Changes to a nanobody directed at a Pseudonocardia ABATE domain protein

The target was an ABATE domain-containing protein from Pseudonocardia, or possibly one domain of it.

Target sequence: MRYELGSGNVALDLAGTVSHRHAEDRHDRLPDPAALAAWTVRTGLVDQAPPADAAGLAATTELREAVYRLARATLEGRTGETGDRELVNRVAALPPVRIRLLGGGGLAREGDLTAVRATVAIAAIELLGGPDVARLKACGAHPCSRLYVDRSRRGDRRWCDMSGCGNRAKAAAYRRRKAAAETGRAVGA

Starting nanobody, numbered sequentially rather than by an antibody scheme: QVQLQESGGGLVQAGGSLRLSCAASGRTFSDYIMGWFRQAPGKEREFVATILPNGGRTYYTDSVKGRFTISRDNAKNTVYLQMNSLKPDDTAVYYCAAFDGSEGWLTEESIYDYWGQGTQVTVSS

This is the structural model for those sequences.
């Protein structure tokens, strides 16, 4: 299983576990508790996979969808639903993943799925209620539905990544230019 | 129970600038979404700009993007509209409005619970 990471905020990484949300090839990359447990380690939220069951998956996907809807509302110039905001606030109030400084200068991350959800919810609040909300963007490459924080120097990043969505957008633009050149009647020429 | 008072309107030549201020009184100004709307003679009141409580994100109607800047100073309970490159079409009464963040579209005037009295901006050609 493969999913996109590195959105700039772990709450948006969770939202990104559903690919192509608004297209027929919509795909949930967290289909079962084992996938969720693996995700928690791959994101670096915890060092070891916590026990995961169907209830933990359901609670995590509920949080995921609330985060997505809240972020979309912000992008679209509307407030989020009260129930989604209240869910995120309620989950964020729980104890987050515990971190410890190790004697060799490293760190340890320990927690169960409840702590993982709390850590994700805290990250969502810090994004949506903090200054980085100005940098919240949706990927410009159809049919991608990923959200990301644009921390580029000029604030002009257009795609969630260059290796996938950026390459697809550039390839599509190339094909359009080639097709226009082959007709010999390029617009305005 | 929020009371809003606009100031800074007046007459200005096309290409000029004005800064509108809206002073808020009442509890927890910093929790409100603040917006500016305007109403030209004979027209419906229209959305101009909105700013989130933390000041981190702003929204503008297309006709003012790049010319107008909404900002807020939560310590002073004040929201501002800096209007540059003014055009005669910007002539209107400008209203400050506040919304508590319940569900709604930020461009829809019907969601805003508190309104100022308005300040006249006139742009001469």
């Amino acid at each position: 299983m493969r999913y996109e990471l590195g959105s700039g905020n772990v709450a948006l990484d969770l939202a990104g576990t559903v690919s192509h949300r608004h297209a027929e090839d919509r795909h949930d990359r967290l289909p079962d508790p084992a996938a969720l447990a693996a995700w928690t380690v791959r994101t670096g939220l915890v060092d070891q996979a916590p026990p995961a069951d169907a209830a933990g998956l359901a609670a995590t996907t509920e949080l995921r969808e609330a985060v997505y809807r809240l972020a979309r509302a912000t992008l679209e110039g509307r407030t989020g639903e009260t129930g989604d905001r209240e869910l995120v606030n309620r989950v964020a109030a729980l104890p987050p993943v515990r971190i410890r400084l190790l004697g060799g200068g490293g760190l340890a991350r320990e927690g169960d799925l409840t702590a993982v959800r709390a850590t994700v919810a805290i990250a969502a609040i810090e994004l949506l209620g903090g200054p980085d909300v100005a940098r919240l963007k949706a990927c410009g490459a159809h049919p991608c539905s990923r959200l990301y924080v644009d921390r580029s120097r000029r604030g002009d990043r257009r795609w969630c990544d260059m290796s996938g969505c950026g390459n697809r957008a550039k390839a599509a633009a190339y094909r359009r230019r080639k097709a226009a050149a082959e007709t010999g009647r390029a617009v305005g020429a | 129970q929020v009371q809003l008072q606009e100031s800074g309107g007046g007459l200005v030549q096309a290409g000029g600038s004005l800064r509108l201020s809206c002073a808020a009184s009442g509890r927890t100004f910093s929790d409100y979404i603040m917006g500016w709307f305007r109403q030209a003679p004979g027209k419906e009141r229209e959305f101009v700009a909105t700013i989130l409580p933390n000041g981190g994100r702003t929204y503008y109607t297309d006709s003012v993007k790049g010319r107008f800047t909404i900002s807020r100073d939560n310590a002073k309970n004040t929201v501002y509209l800096q209007m540059n490159s003014l055009k005669p079409d910007d002539t209107a009464v400008y209203y400050c409005a506040a919304f508590d963040g319940s569900e709604g579209w930020l461009t829809e005037e019907s969601i805003y619970d508190y309104w100022g009295q308005g300040t006249q901006v006139t742009v001469s050609s």

All structures and outcomes described here were computed, not measured, and real binding may differ.

The first mutant carried L106Y, in the nanobody's CDR3, and was predicted to impair binding severely. In the starting design, Leu106 lay against Gly77 and Arg78 in a loop of the target, and its backbone formed a hydrogen bond with the backbone of Gly77. With tyrosine there, the nanobody could not be placed on the target with confidence, so there were no new contacts to inspect. Tyrosine brings both an aromatic ring and a polar hydroxyl, and one possibility is that the hydroxyl found no room or no partner beside this loop. The starting design remained the current lead.

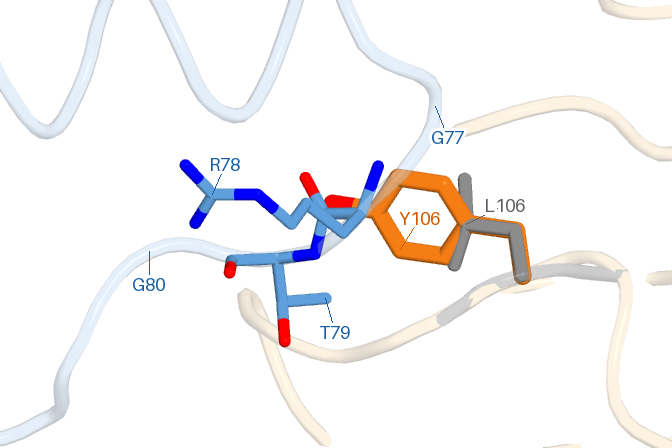
The L106Y change is shown with target residues Gly77, Arg78, Thr79 and Gly80, with the old side chain in gray, the new one in orange and the target in blue. Here and below, any dashes link polar atoms that lie close in one sampled model; the text follows the consensus of the predictions, so the two can differ.

G56A, in CDR2, was predicted to be beneficial. Gly56 had only grazed the target's Pro131, Val133 and Ala134, whereas Ala56 rested against Pro131. A proline ring offers a small nonpolar surface, and the added methyl group probably filled a gap next to it. Alanine also restricts the backbone more than glycine does, which may have steadied CDR2. This mutant became the current lead.

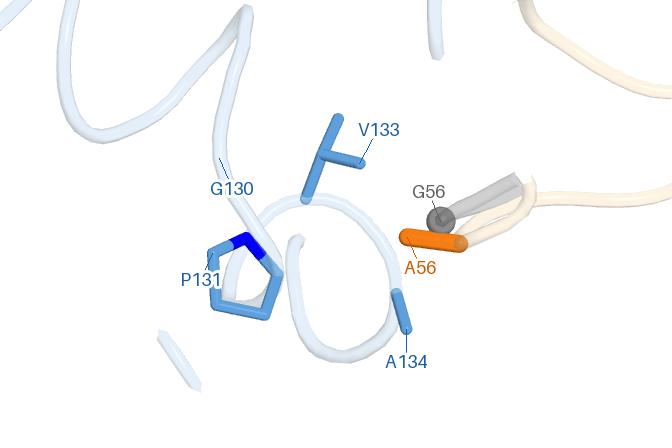
The G56A change is shown with target residues Gly130, Pro131, Val133 and Ala134.

With I33S, in CDR1, the nanobody was expected to be a much weaker binder. Ile33 made only marginal contact with the target's Thr79, yet the serine mutant had no reliable bound arrangement. So small a contact hardly explains the result. Isoleucine may have supported the neighbouring binding loops through hydrophobic packing within the nanobody, which a small polar serine would do poorly. The change was dropped.

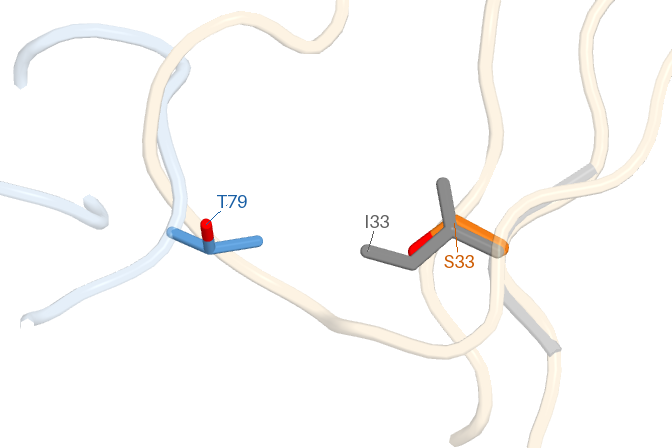
The I33S change is shown with target residue Thr79.

The next mutant combined S102G and L106F in CDR3, and the pair was predicted to improve binding. Gly102 kept the hydrogen bond that Ser102 had made to the target's Thr79, since that bond used the nanobody's backbone. Phe106 preserved leucine's backbone bond to target Gly77 and its packing against Gly77 and Arg78, and it also reached Thr79. Nearby, the nanobody's Glu103 gained a hydrogen bond to target Thr82.

The broad phenyl ring plausibly covered more of the target loop, while glycine may have let CDR3 adjust, but neither change was tested alone and the credit cannot be divided. Since an aromatic ring fitted here, the hydroxyl became the likelier cause of the tyrosine result, although the two mutants also differed at positions 56 and 102. Both changes joined G56A in the current lead.

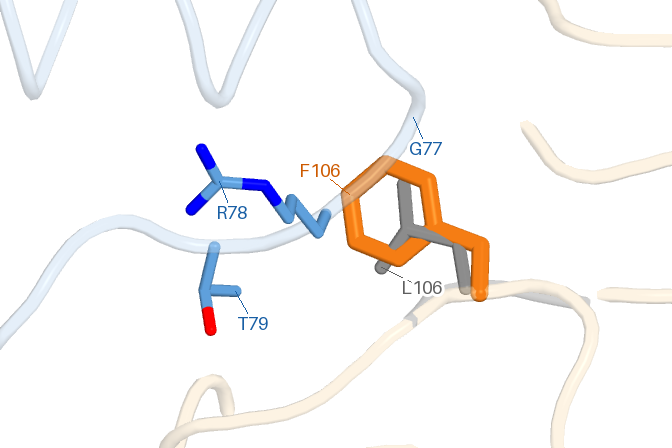
The L106F change is shown with target residues Gly77, Arg78 and Thr79.

Y59V, in CDR2, was predicted to be strongly deleterious. Tyr59 had done two jobs, forming a hydrogen bond to the backbone of the target's Thr74 and lying against Gly77. No dependable complex emerged with valine. A glycine in the target leaves its backbone exposed to a flat ring, and valine probably lacked both the reach to cover that surface and a polar group to replace the bond. Tyr59 was kept.

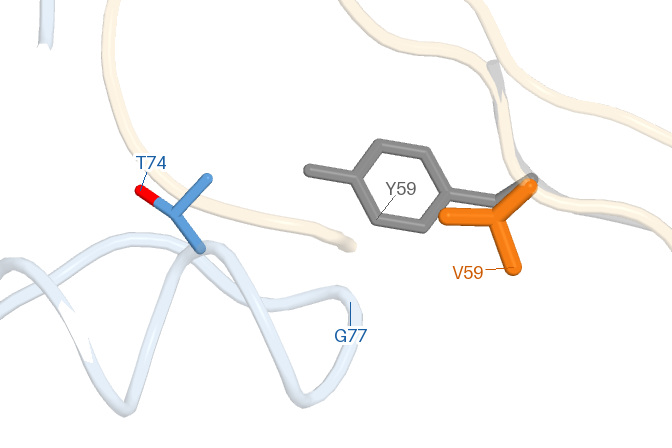
The Y59V change is shown with target residues Thr74 and Gly77.

The CDR3 mutant G101A was expected to be a far weaker binder than the current lead. Gly101 had only brushed the target's Thr79 and Arg85. Ala101 made no consistent contact, and the nanobody shifted on the target. Glycine can adopt backbone angles that are costly for other residues, so the methyl group may have distorted the turn that presents the rest of CDR3. The change was not carried forward.

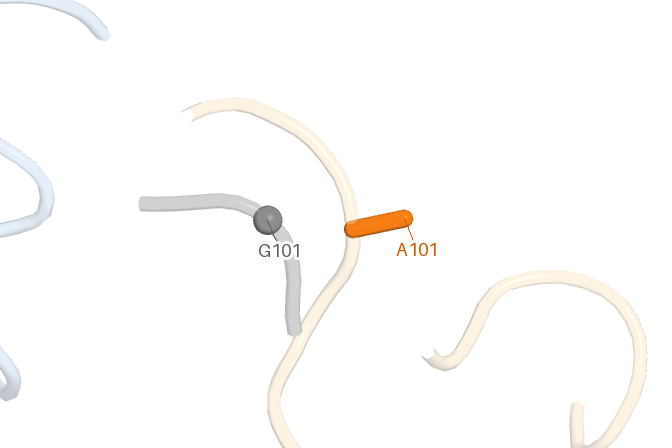
The G101A change is shown, with no target residue near enough to be drawn.

F99L, also in CDR3, was predicted to improve binding. Leu99 sat against the target's Thr79 just as Phe99 had, and the differences appeared elsewhere. The nanobody's Leu52 came into contact with target Val133, while its Gly102 lost the backbone bond to Thr79 and its Glu103 no longer leaned on target Glu81. A smaller hydrophobic side chain may have let the loops settle differently, with the new nonpolar contact outweighing those losses. Leu99 was added to the current lead.

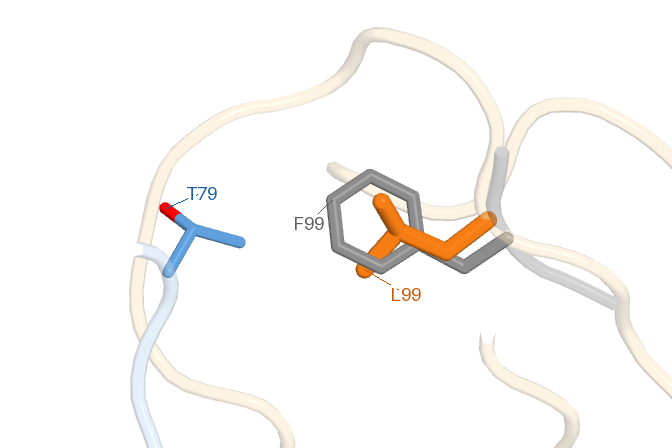
The F99L change is shown with target residue Thr79.

Together, E109P and S110G were predicted to be neutral. These positions lie further along CDR3, and neither engaged the target consistently before or after the changes. Proline stiffens a backbone and glycine loosens it, so either this stretch tolerated both or their effects cancelled. The current lead stayed as it was.

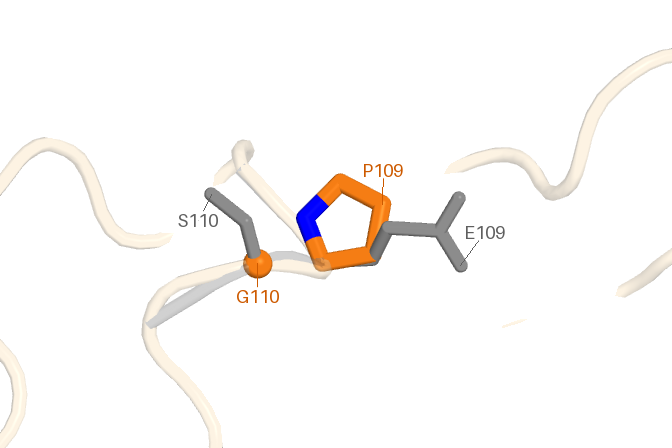
The E109P and S110G changes are shown, with no target residue close enough to appear.

Pairing T58A in CDR2 with E109P in CDR3 left predicted binding about the same. Position 58 had no lasting contact with the target as threonine or alanine, and the same held for both residues at 109. Thr58 sits between two interface residues, Arg57 and Tyr59, but side chains alternate in direction along an extended chain, so it probably pointed away from the target. Neither change was retained.

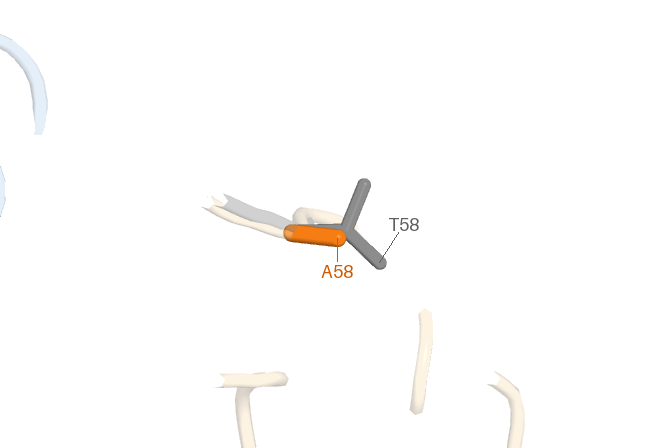
The T58A change from this pair is shown, with no target residue near enough to be drawn.

T58A alone was predicted to be neutral. Again, neither the old nor the new residue held a contact with the target. This suggested that the threonine hydroxyl contributed little, and that the previous pair had not concealed a benefit from alanine. The current lead kept Thr58.

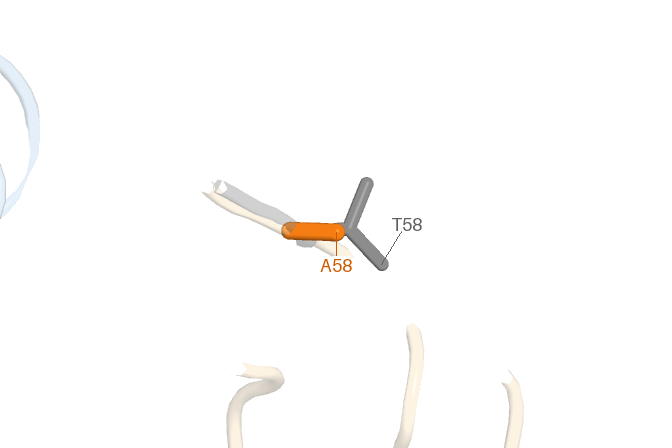
The single T58A change is shown, with no target residue close enough to appear.

A mutant with R57L in CDR2 and G102T in CDR3 was predicted to impair binding greatly. Arg57 had formed hydrogen bonds to the backbone of the target's Val133 and Leu136 while also resting against Val133, whereas Gly102 by now only skimmed target Thr79. The double mutant could not be positioned reliably. Arginine's long side chain ends in a group well suited to donating hydrogen bonds to backbone carbonyls, and leucine can imitate only its nonpolar stem. Losing those bonds is a plausible cause, but a branched threonine could also have strained CDR3, and the two effects were not separated. Both changes were discarded.

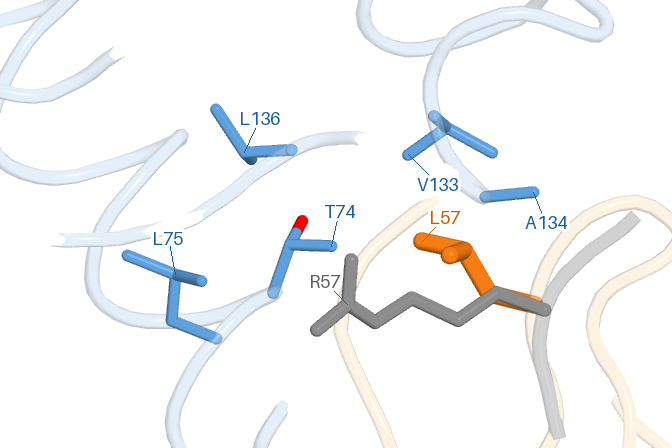
The R57L change is shown with target residues Thr74, Leu75, Val133, Ala134 and Leu136.

T28S, in CDR1, was predicted to be highly deleterious. Neither Thr28 nor Ser28 had a stable contact with the target, but the nanobody moved and its Leu99 lost contact with target Thr79. The contacts do not explain why removing one methyl group at this position should have caused that movement. Thr28 stayed in the current lead.

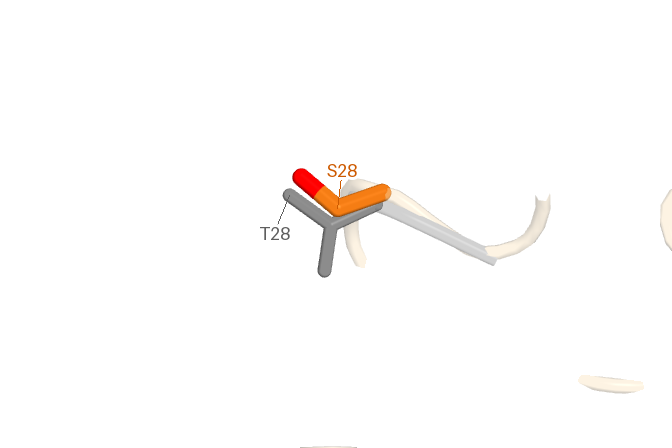
The T28S change is shown, with no target residue near enough to be drawn.

G104E, in the middle of CDR3, was expected to give a much weaker binder. Gly104 had used its backbone to form hydrogen bonds with the target's Thr79, including a direct pairing of the two main chains. With glutamate, no trustworthy placement was found. Main chains that approach this closely can leave little space for a side chain, so a long, charged one probably clashed or bent the loop. Repulsion from the target's nearby Glu81 may have added to the cost. Gly104 was retained.

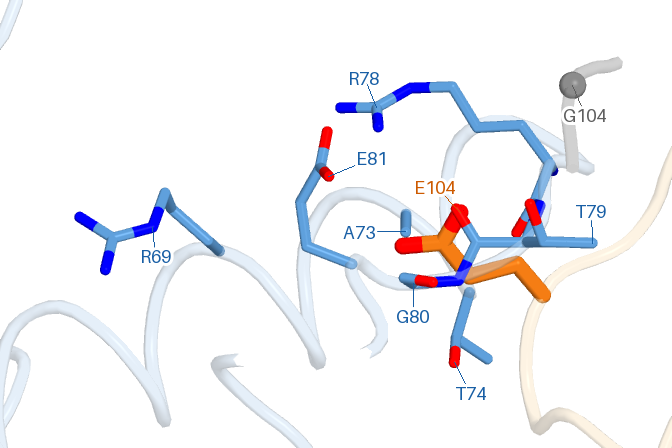
The G104E change is shown with target residues including Arg78, Thr79, Gly80 and Glu81.

On its own, S110G was predicted to have no appreciable effect on binding. This CDR3 position formed no persistent contact with the target as serine or glycine, so the hydroxyl appeared dispensable and the added flexibility tolerable. The change was not adopted.

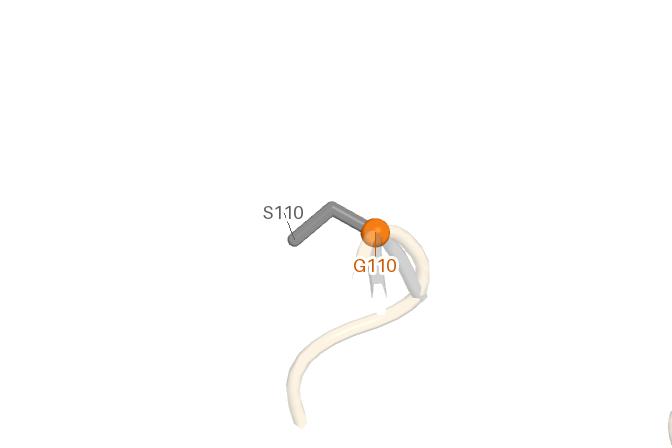
The S110G change is shown, with no target residue close enough to appear.

The single change E109P was predicted to be neutral. Neither glutamate nor proline engaged the target steadily from this part of CDR3. Taken with the results for T58A and S110G alone, this indicated that the pairs containing E109P had been neutral because each change mattered little, rather than because opposing effects cancelled. The current lead was unchanged.

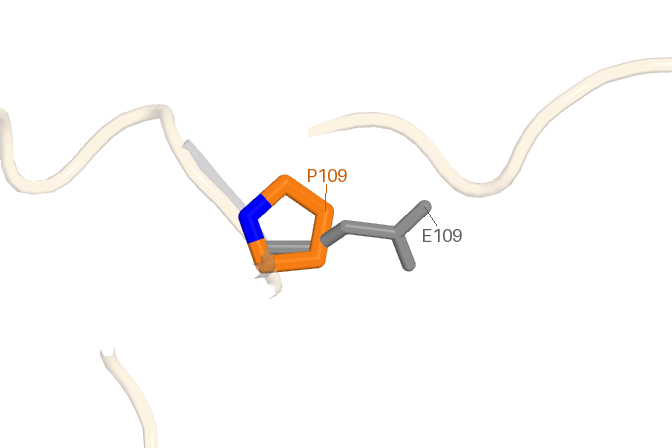
The E109P change is shown, with no target residue near enough to be drawn.

The best design overall carried G56A, F99L, S102G and L106F. It was expected to be a far stronger binder than the starting nanobody, and its interface was predicted with confidence.

Final sequence: QVQLQESGGGLVQAGGSLRLSCAASGRTFSDYIMGWFRQAPGKEREFVATILPNGARTYYTDSVKGRFTISRDNAKNTVYLQMNSLKPDDTAVYYCAALDGGEGWFTEESIYDYWGQGTQVTVSS

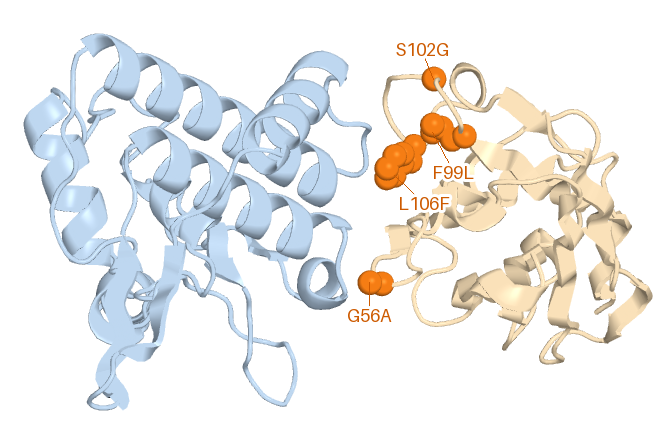
The whole final complex is shown with the target in pale blue, the nanobody in pale orange and the side chains that differ from the start as orange spheres.

The predictions favored a binder that held two patches of this target, largely through hydrogen bonds to exposed backbone with nonpolar packing around them. At the first patch, the target's Thr74 to Thr82, they favored a glycine at nanobody position 104 to pair with Thr79 and a tyrosine at 59 to reach Thr74 and cover Gly77. Hydrophobic side chains suited positions 99 and 106, with leucine preferred at 99 and phenylalanine at 106, the latter tested only alongside Gly102. The nanobody's Trp105 lay against target Glu76 and Arg78, and its Glu103 bonded to Thr82, though neither was varied.

At the second patch, the target's Gly129 to Leu136, the predictions favored a small nonpolar alanine at nanobody position 56 against Pro131, and probably a long hydrogen bond donor, arginine, at 57 for the backbone of Val133 and Leu136. The nanobody's Asn54 bonded to the backbone of target Gly129 and Gly130, and its Leu52 touched Val133, again with no alternatives tested.

The predictions argued against tyrosine at nanobody position 106, valine at 59, alanine at 101, glutamate at 104 and the combination of R57L with G102T. They also favored keeping Ile33 and Thr28 over serine, even though these residues had little or no contact with the target. The changes tried at 58, 109 and 110 were tolerated but offered no predicted gain.